A tyrosine on a helix of the target, the CdiI immunity protein domain-containing protein from Enterobacterales, offered binders both a ring to lean against and a hydroxyl to hydrogen-bond with.

Target sequence: MKIENVRYLLGCYFHQDWDCEASTDEGIMRLFVEKEQPEKVMLLKKEFEEILNSGEELTEDFLYENNGYYSPSADGLTVLQWFKKLNEAL

Starting 66-residue minibinder: SRRKYPRRTRSQFIVRVIILRVYYNMNLSEEDKEILEELLEEVDNAPNKEDLIEILEEVIEVVESN

Backbone model:
């Protein structure tokens, strides 16, 4: 299963200073849609759907291992619930 | 919304983001991907900005070869 676009989103958009770029995770997703080619947005949606359909449980360590600094648990969300939220913002 | 992990210096962070953008957005051979993965580790161990500049020069060589 390819998740390269999810890893790109985490490392380049949800980086250590992500909250300087936007005030919310939805704001970050709006920036991604504005700045990236439509093909990359489509591929990201497909990767989110494959992850969500797989049912594989992910922890926040997965986010950090992929250079992501957002903490879904601070918002009361699991990683998969957060990915579903992000996919809906695309 | 909260940071859980140690922060990199600003210079390390900038170089890492540049490497990640090249890694994920260019059509690279497996050899070039391995070079970039090694460079990512070198960023975290770089003691000064001069070493980071040398890493960026290696990233530029990868970009120019593709």
């Amino acid at each position: 299963m390819k998740i390269e676009n999810v890893r790109y989103l985490l490392g380049c958009y949800f980086h250590q200073d992500w909250d300087c770029e936007a005030s919310t995770d939805e704001g970050i997703m709006r920036l991604f849609v504005e700045k990236e080619q439509p093909e990359k947005v489509m591929l990201l949606k497909k990767e989110f759907e494959e992850i969500l359909n797989s049912g594989e449980e992910l922890t926040e360590d997965f986010l950090y291992e992929n250079n992501g600094y957002y903490s879904p648990s601070a918002d009361g969300l699991t990683v998969l619930q957060w990915f579903k939220k992000l996919n809906e913002a695309l | 919304s909260r940071r859980k992990y140690p922060r990199r210096t600003r210079s390390q962070f900038i170089v890492r983001v540049i490497i990640l953008r090249v890694y994920y957005n260019m059509n690279l051979s497996e050899e070039d991907k391995e070079i970039l993965e090694e460079l990512l580790e070198e960023v975290d161990n770089a003691p000064n900005k001069e070493d980071l500049i040398e890493i960026l020069e290696e990233v530029i060589e990868v970009v120019e070869s593709n």

That tyrosine, Tyr8, met Arg21, Tyr24 and Asn25 on the binder's first helix. The same helix passed target Gly11, Cys12 and His15, while the binder's N-terminal loop reached target Gln16, Asp17, Tyr64 and Tyr69. All structures and outcomes here are computed predictions, plausible but never checked by experiment. Mutations were made in the binder, each time on the baseline, meaning the best design up to that point.

## Variant 1: positions 4, 49 and 66

Lysine 4 to arginine, lysine 49 to glutamate and asparagine 66 to glutamine were evaluated together, and the predicted effect on binding was neutral. Only Lys4 had held a steady contact, a salt bridge to target Glu60, and arginine preserved its charge. The variant could not be placed reliably, and the starting design remained the baseline.

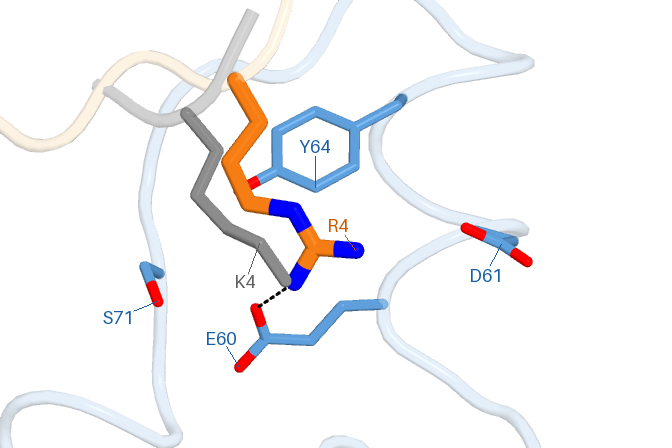
Lysine 4 (gray) to arginine (orange), with target Glu60, Asp61, Tyr64 and Ser71 in blue. Dashes in these pictures mark polar contacts in a single prediction; a bond that most other predictions lack is treated as absent in the text.

## Variant 2: positions 7, 16 and 20

Modelling placed arginine 7 to phenylalanine, arginine 16 to glutamate and leucine 20 to proline below the baseline. Binder Arg7 had paired with target Asp17, Arg16 had hydrogen-bonded to target Asn67, and Leu20 had covered target Gly11. The new arrangement was uncertain, but lost positive charge and a helix-disrupting proline were both plausible causes.

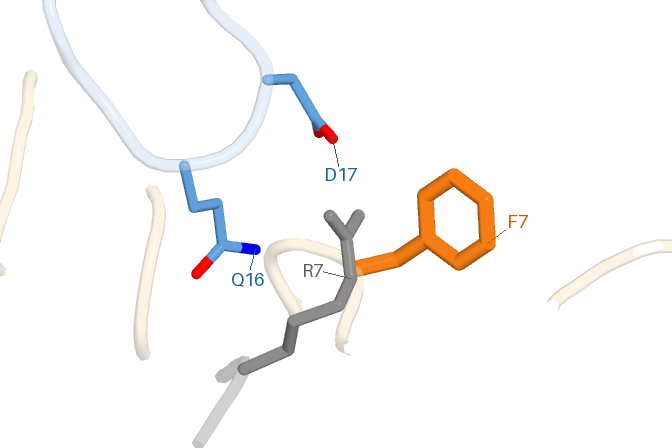
Arginine 7 to phenylalanine beside target Gln16 and Asp17, with the variant laid onto the earlier pose.

## Variant 3: positions 13 and 17

With phenylalanine 13 to leucine and valine 17 to isoleucine, predicted affinity improved. Leu13 still rested on target His15 and Gln16 and also reached Asp17. Val17 had only grazed the target, whereas the longer isoleucine lay against its His15, and binder Leu20 gained contact with target Cys12. A closer helix fit probably outweighed the polar bonds lost by binder Arg3 and Arg7. Both mutations were carried forward.

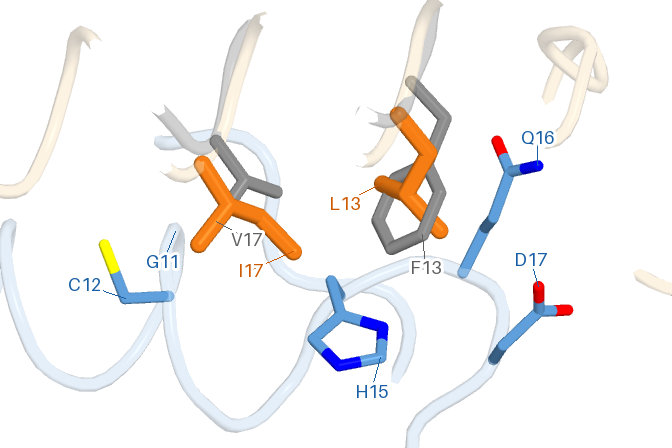
Phenylalanine 13 to leucine and valine 17 to isoleucine, with target Gly11, Cys12, His15, Gln16 and Asp17.

## Variant 4: positions 10, 27 and 43

The binder bearing arginine 10 to lysine, asparagine 27 to proline and valine 43 to alanine was expected to stick about as well as the baseline, which stayed. Arg10's salt bridge to target Asp17 dwindled to a faint contact, and binder Arg16 lost its hydrogen bond to target Asn67, so neither bond seemed essential. Positions 27 and 43 had no steady partner.

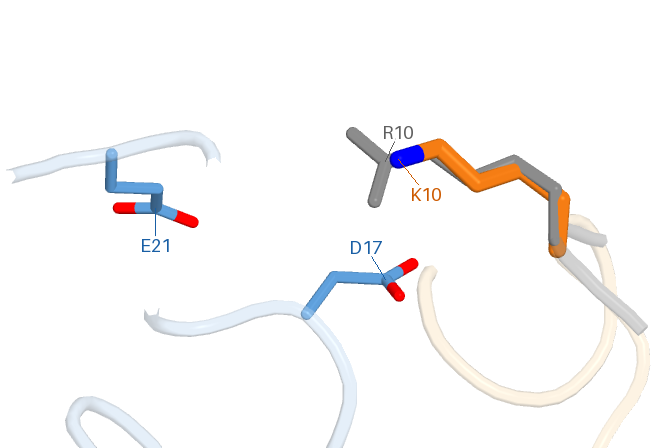
Arginine 10 to lysine near target Asp17 and Glu21.

## Variant 5: positions 6, 17 and 24

The computed verdict on proline 6 to methionine, isoleucine 17 to tyrosine and tyrosine 24 to phenylalanine was strongly unfavorable. Pro6 had bonded through its backbone to target Tyr69, Ile17 had fitted against target His15, and Tyr24 had lain across target Glu4, Arg7 and Tyr8. No dependable complex emerged, leaving a looser loop, crowding at 17 and the missing hydroxyl at 24 as possibilities.

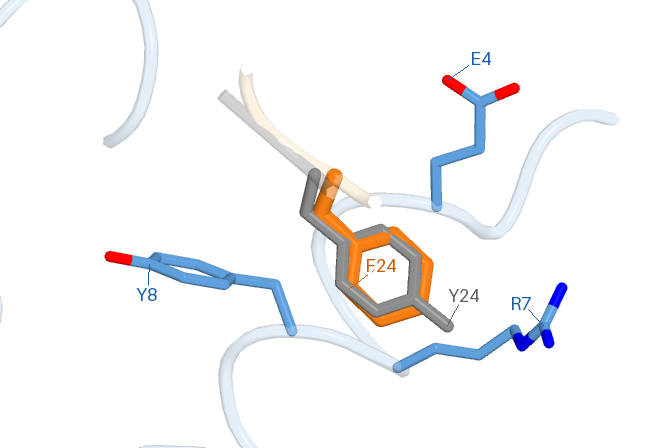
Tyrosine 24 to phenylalanine against target Glu4, Arg7 and Tyr8.

## Variant 6: positions 5, 16 and 24

Tyrosine 5 to leucine, arginine 16 to leucine and tyrosine 24 to lysine ranked below the baseline in the prediction. They removed a ring from target Tyr64 and Tyr69, a hydrogen-bond donor from target Asn67, and another ring from the patch around target Tyr8. The geometry was unresolved, though lysine may have been a poor neighbor for the target's positive Arg7.

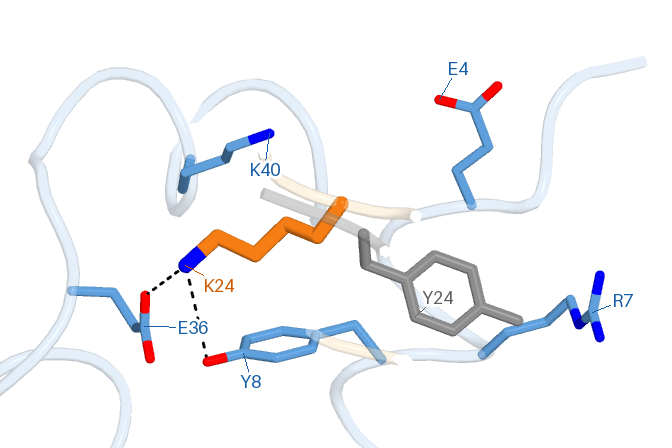
Tyrosine 24 to lysine, with target Glu4, Arg7, Tyr8, Glu36 and Lys40.

## Variant 7: positions 4, 8 and 17

For lysine 4 to tyrosine, arginine 8 to tyrosine and isoleucine 17 to serine, modelled affinity declined. In the baseline, Lys4 had no stable partner and Arg8 hydrogen-bonded to target Gln16 and Tyr69. Small, polar serine probably could not replace isoleucine against target His15, but the variant's placement was too doubtful to tell.

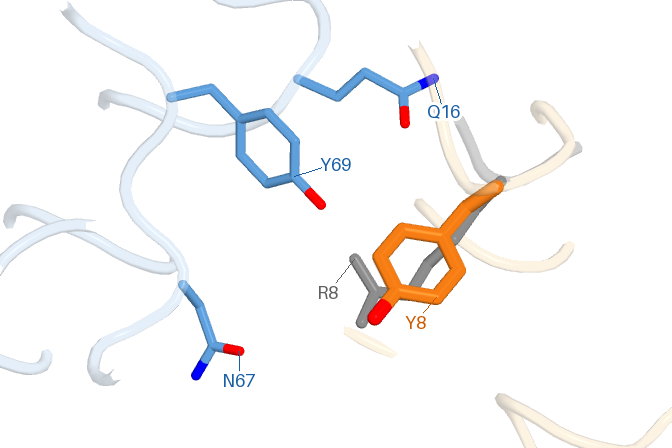
Arginine 8 to tyrosine near target Gln16, Asn67 and Tyr69.

## Variant 8: positions 3, 20 and 25

A binder carrying arginine 3 to lysine, leucine 20 to arginine and asparagine 25 to glutamate was predicted to stick far worse than the baseline. Arg3 had been peripheral, but Leu20 had covered target Gly11 and Cys12, and Asn25 had hydrogen-bonded to target Tyr8 and Lys40. A long, charged side chain may have suited Leu20's small patch badly, although no trustworthy structure was available to show it.

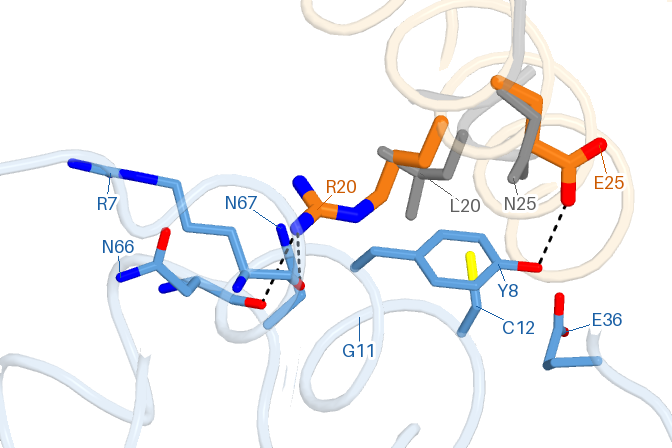
Leucine 20 to arginine and asparagine 25 to glutamate, with target residues including Tyr8, Gly11, Cys12 and Asn67.

## Variant 9: positions 4, 5 and 24

Lysine 4 to asparagine, tyrosine 5 to glutamine and tyrosine 24 to lysine were assessed, and the prediction was unfavorable. As in variant 6, the binder gave up the rings that had met target Tyr64 and Tyr8, and its new contacts were unclear. Because both tyrosines changed each time, their effects could not be separated.

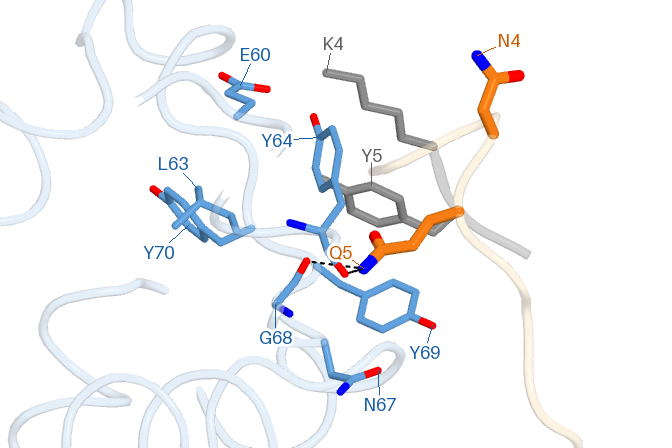
Tyrosine 5 to glutamine and lysine 4 to asparagine, with target residues including Glu60, Tyr64 and Tyr69.

## Variant 10: positions 21, 24 and 25

Modelling put arginine 21 to leucine, tyrosine 24 to glutamine and asparagine 25 to glutamine far below the baseline. All three original residues had touched target Tyr8, Arg21 only lightly. The binding mode was left undetermined, but losing the ring at 24 and lengthening the amide at 25 could have spoiled both packing and hydrogen bonding.

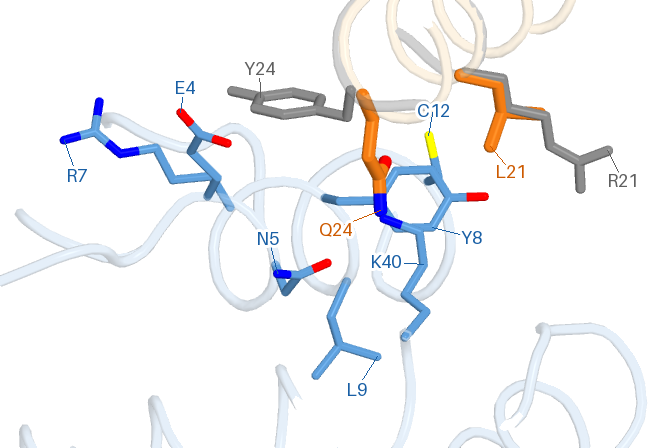
Tyrosine 24 to glutamine and arginine 21 to leucine, laid onto the earlier pose near target Glu4, Arg7, Tyr8 and Cys12.

## Variant 11: positions 8, 40 and 49

With arginine 8 to leucine, leucine 40 to lysine and lysine 49 to glutamate, predicted affinity improved greatly. Leu8 gave up the hydrogen bond to target Tyr69 but kept the backbone bond to target Gln16, which needed no arginine. The binder's new Lys40 brought its second helix into the interface by donating a hydrogen bond to target Asn67, while Glu49 made no steady contact. That added bond may have helped, though no variant isolated it. All three mutations entered the baseline.

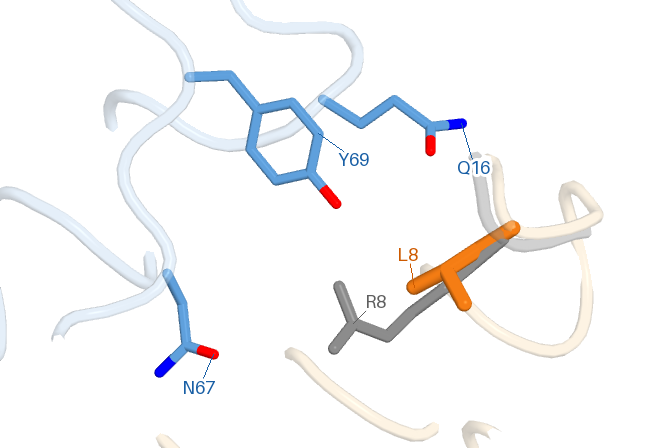
Arginine 8 to leucine near target Gln16, Asn67 and Tyr69.

## Variant 12: positions 10 and 27

The binder with arginine 10 to lysine and asparagine 27 to proline was expected to hold about as well as the baseline, and was not adopted. Only a marginal contact between Arg10 and target Asp17 disappeared, and position 27 remained outside the interface, consistent with variant 4.

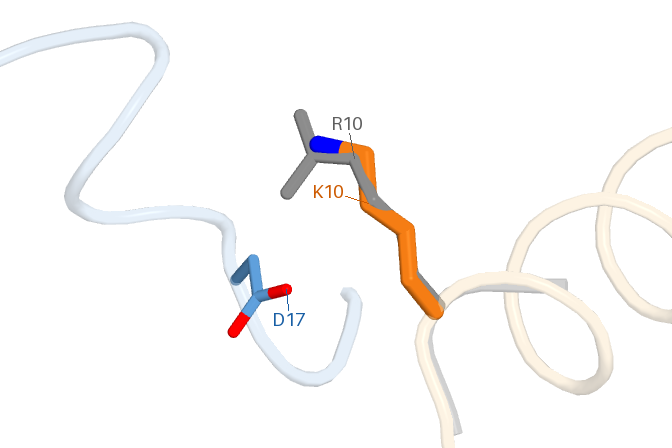
Arginine 10 to lysine beside target Asp17.

## Variant 13: positions 2, 4 and 13

For arginine 2 to valine, lysine 4 to tyrosine and leucine 13 to glutamine, the computed call was strongly unfavorable. The two loop mutations cost only a slight brush with target Tyr64. Leu13 had rested on target Gln16 and Asp17, whereas glutamine hydrogen-bonded to target His15 and Asp17. Those bonds may not have repaid the cost of stripping water from an amide, and the contacts alone did not explain so large a drop.

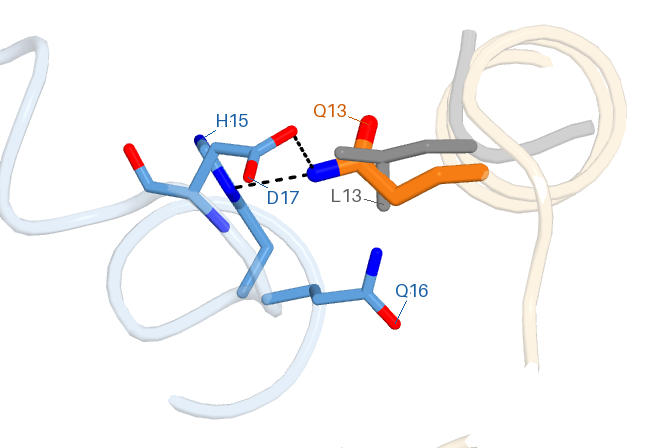
Leucine 13 to glutamine among target His15, Gln16 and Asp17.

## Variant 14: positions 4, 5 and 21

Lysine 4 to glutamate, tyrosine 5 to phenylalanine and arginine 21 to glutamate were modelled as roughly level with the baseline, which stayed. Position 4 remained peripheral, and Phe5 lost the tyrosine's hold on target Tyr64 and Tyr69. Glu21 engaged target Tyr8 and Cys12 more fully than arginine had, hydrogen-bonding to the former. Gain and loss may have cancelled, or both may have mattered little.

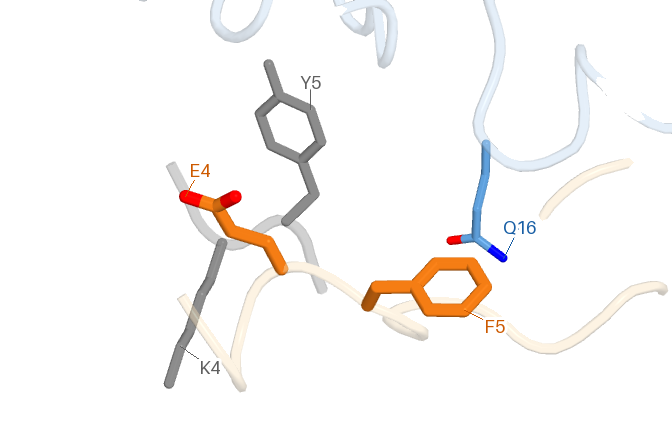
Tyrosine 5 to phenylalanine and lysine 4 to glutamate, with target Gln16 and the old binder laid onto the new pose.

## Variant 15: positions 7, 21 and 25

With arginine 7 to leucine, arginine 21 to glycine and asparagine 25 to leucine, computed affinity declined sharply. Contacts at 7 and 21 stayed faint. Leu25 still touched target Tyr8 and Lys40 but could not hydrogen-bond to them, and binder Leu20 lost contact with target Cys12. The missing bonds were a likely cause, perhaps compounded by glycine loosening the helix.

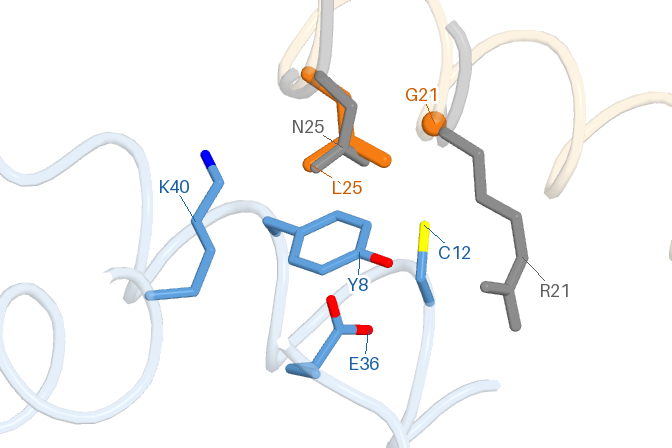
Asparagine 25 to leucine and arginine 21 to glycine, with target Tyr8, Cys12, Glu36 and Lys40.

## Variant 16: positions 15, 42 and 53

The binder bearing valine 15 to leucine, glutamate 42 to glutamine and isoleucine 53 to valine was predicted to stick better than the baseline, and replaced it. None of these positions steadily touched the target. Elsewhere, binder Arg3 settled against target Tyr64, and binder Arg7 regained its packing with target Gln16 and salt bridge to Asp17. The effect was presumably indirect, perhaps through repacking of the binder's helices.

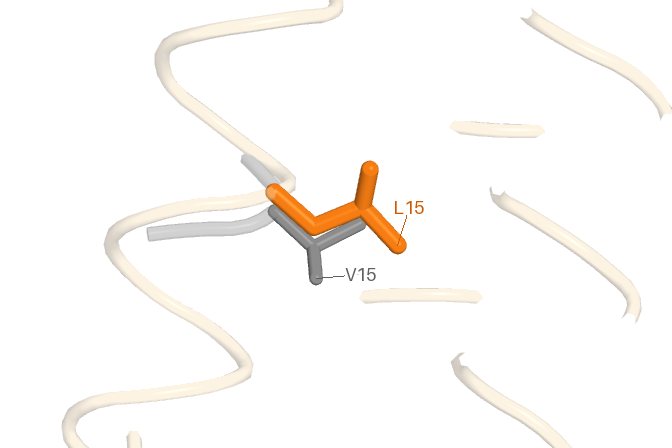
Valine 15 to leucine, with no target residue near enough to draw.

## Variant 17: positions 38, 43 and 61

Glutamate 38 to aspartate, valine 43 to alanine and glutamate 61 to alanine were evaluated, and the predicted effect was favorable, so all were kept. Again none had a steady target partner. Binder Pro6 gained packing with target Tyr64 and a backbone bond to Tyr69, while the contacts just gained by binder Arg3 and Arg7 vanished. This exchange did not clearly explain the improvement.

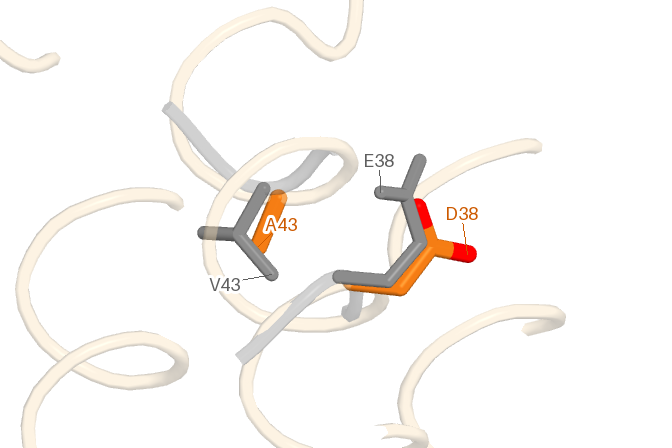
Glutamate 38 to aspartate and valine 43 to alanine, with no target residue close enough to show.

## The resulting design

Variant 17 was the best overall, combining the mutations of variants 3, 11, 16 and 17. It was predicted to bind far better than the starting design, with a confidently modelled interface.

Final sequence: SRRKYPRLTRSQLILRIIILRVYYNMNLSEEDKEILEDLKEQADNAPNEEDLVEILEEVIAVVESN

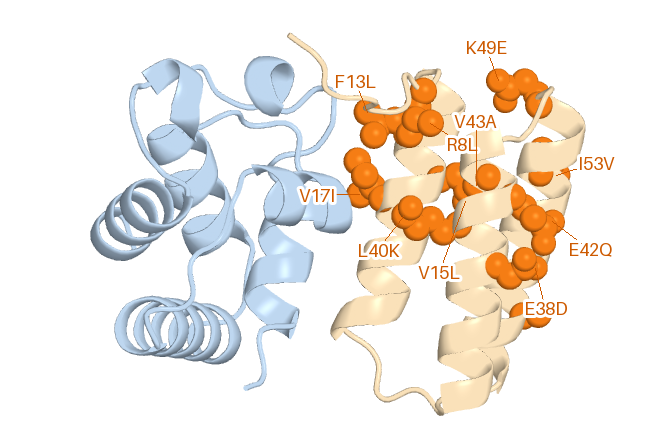
The final complex, with the target pale blue, the binder pale orange and side chains that differ from the start as orange spheres.

## What the target favored

The predictions favored aliphatic side chains along the binder's first helix: Leu13 on target Gln16 and Asp17, Ile17 on target Cys12 and His15, and Leu20 over target Gly11, Cys12 and Asn67. At the helix's end, they favored Tyr24 across target Glu4, Arg7 and Tyr8, and the short amide of Asn25 between target Tyr8 and Lys40.

Around this core, the preferred design offered target Asn67 hydrogen-bond donors from binder Arg16 and Lys40. Its loop held target Gln16, Tyr64 and Tyr69 largely through backbone bonds at binder positions 4, 6 and 8, with the Tyr5 ring alongside. Binder positions 10 and 21 allowed some substitution, and mutations away from the interface also brought predicted gains.

Since mutations always came in groups, the warnings are inferences. The predictions disfavored binders with glutamine at 13, tyrosine or serine at 17, proline or arginine at 20, glycine at 21, or any of the tested replacements for Tyr24 and Asn25.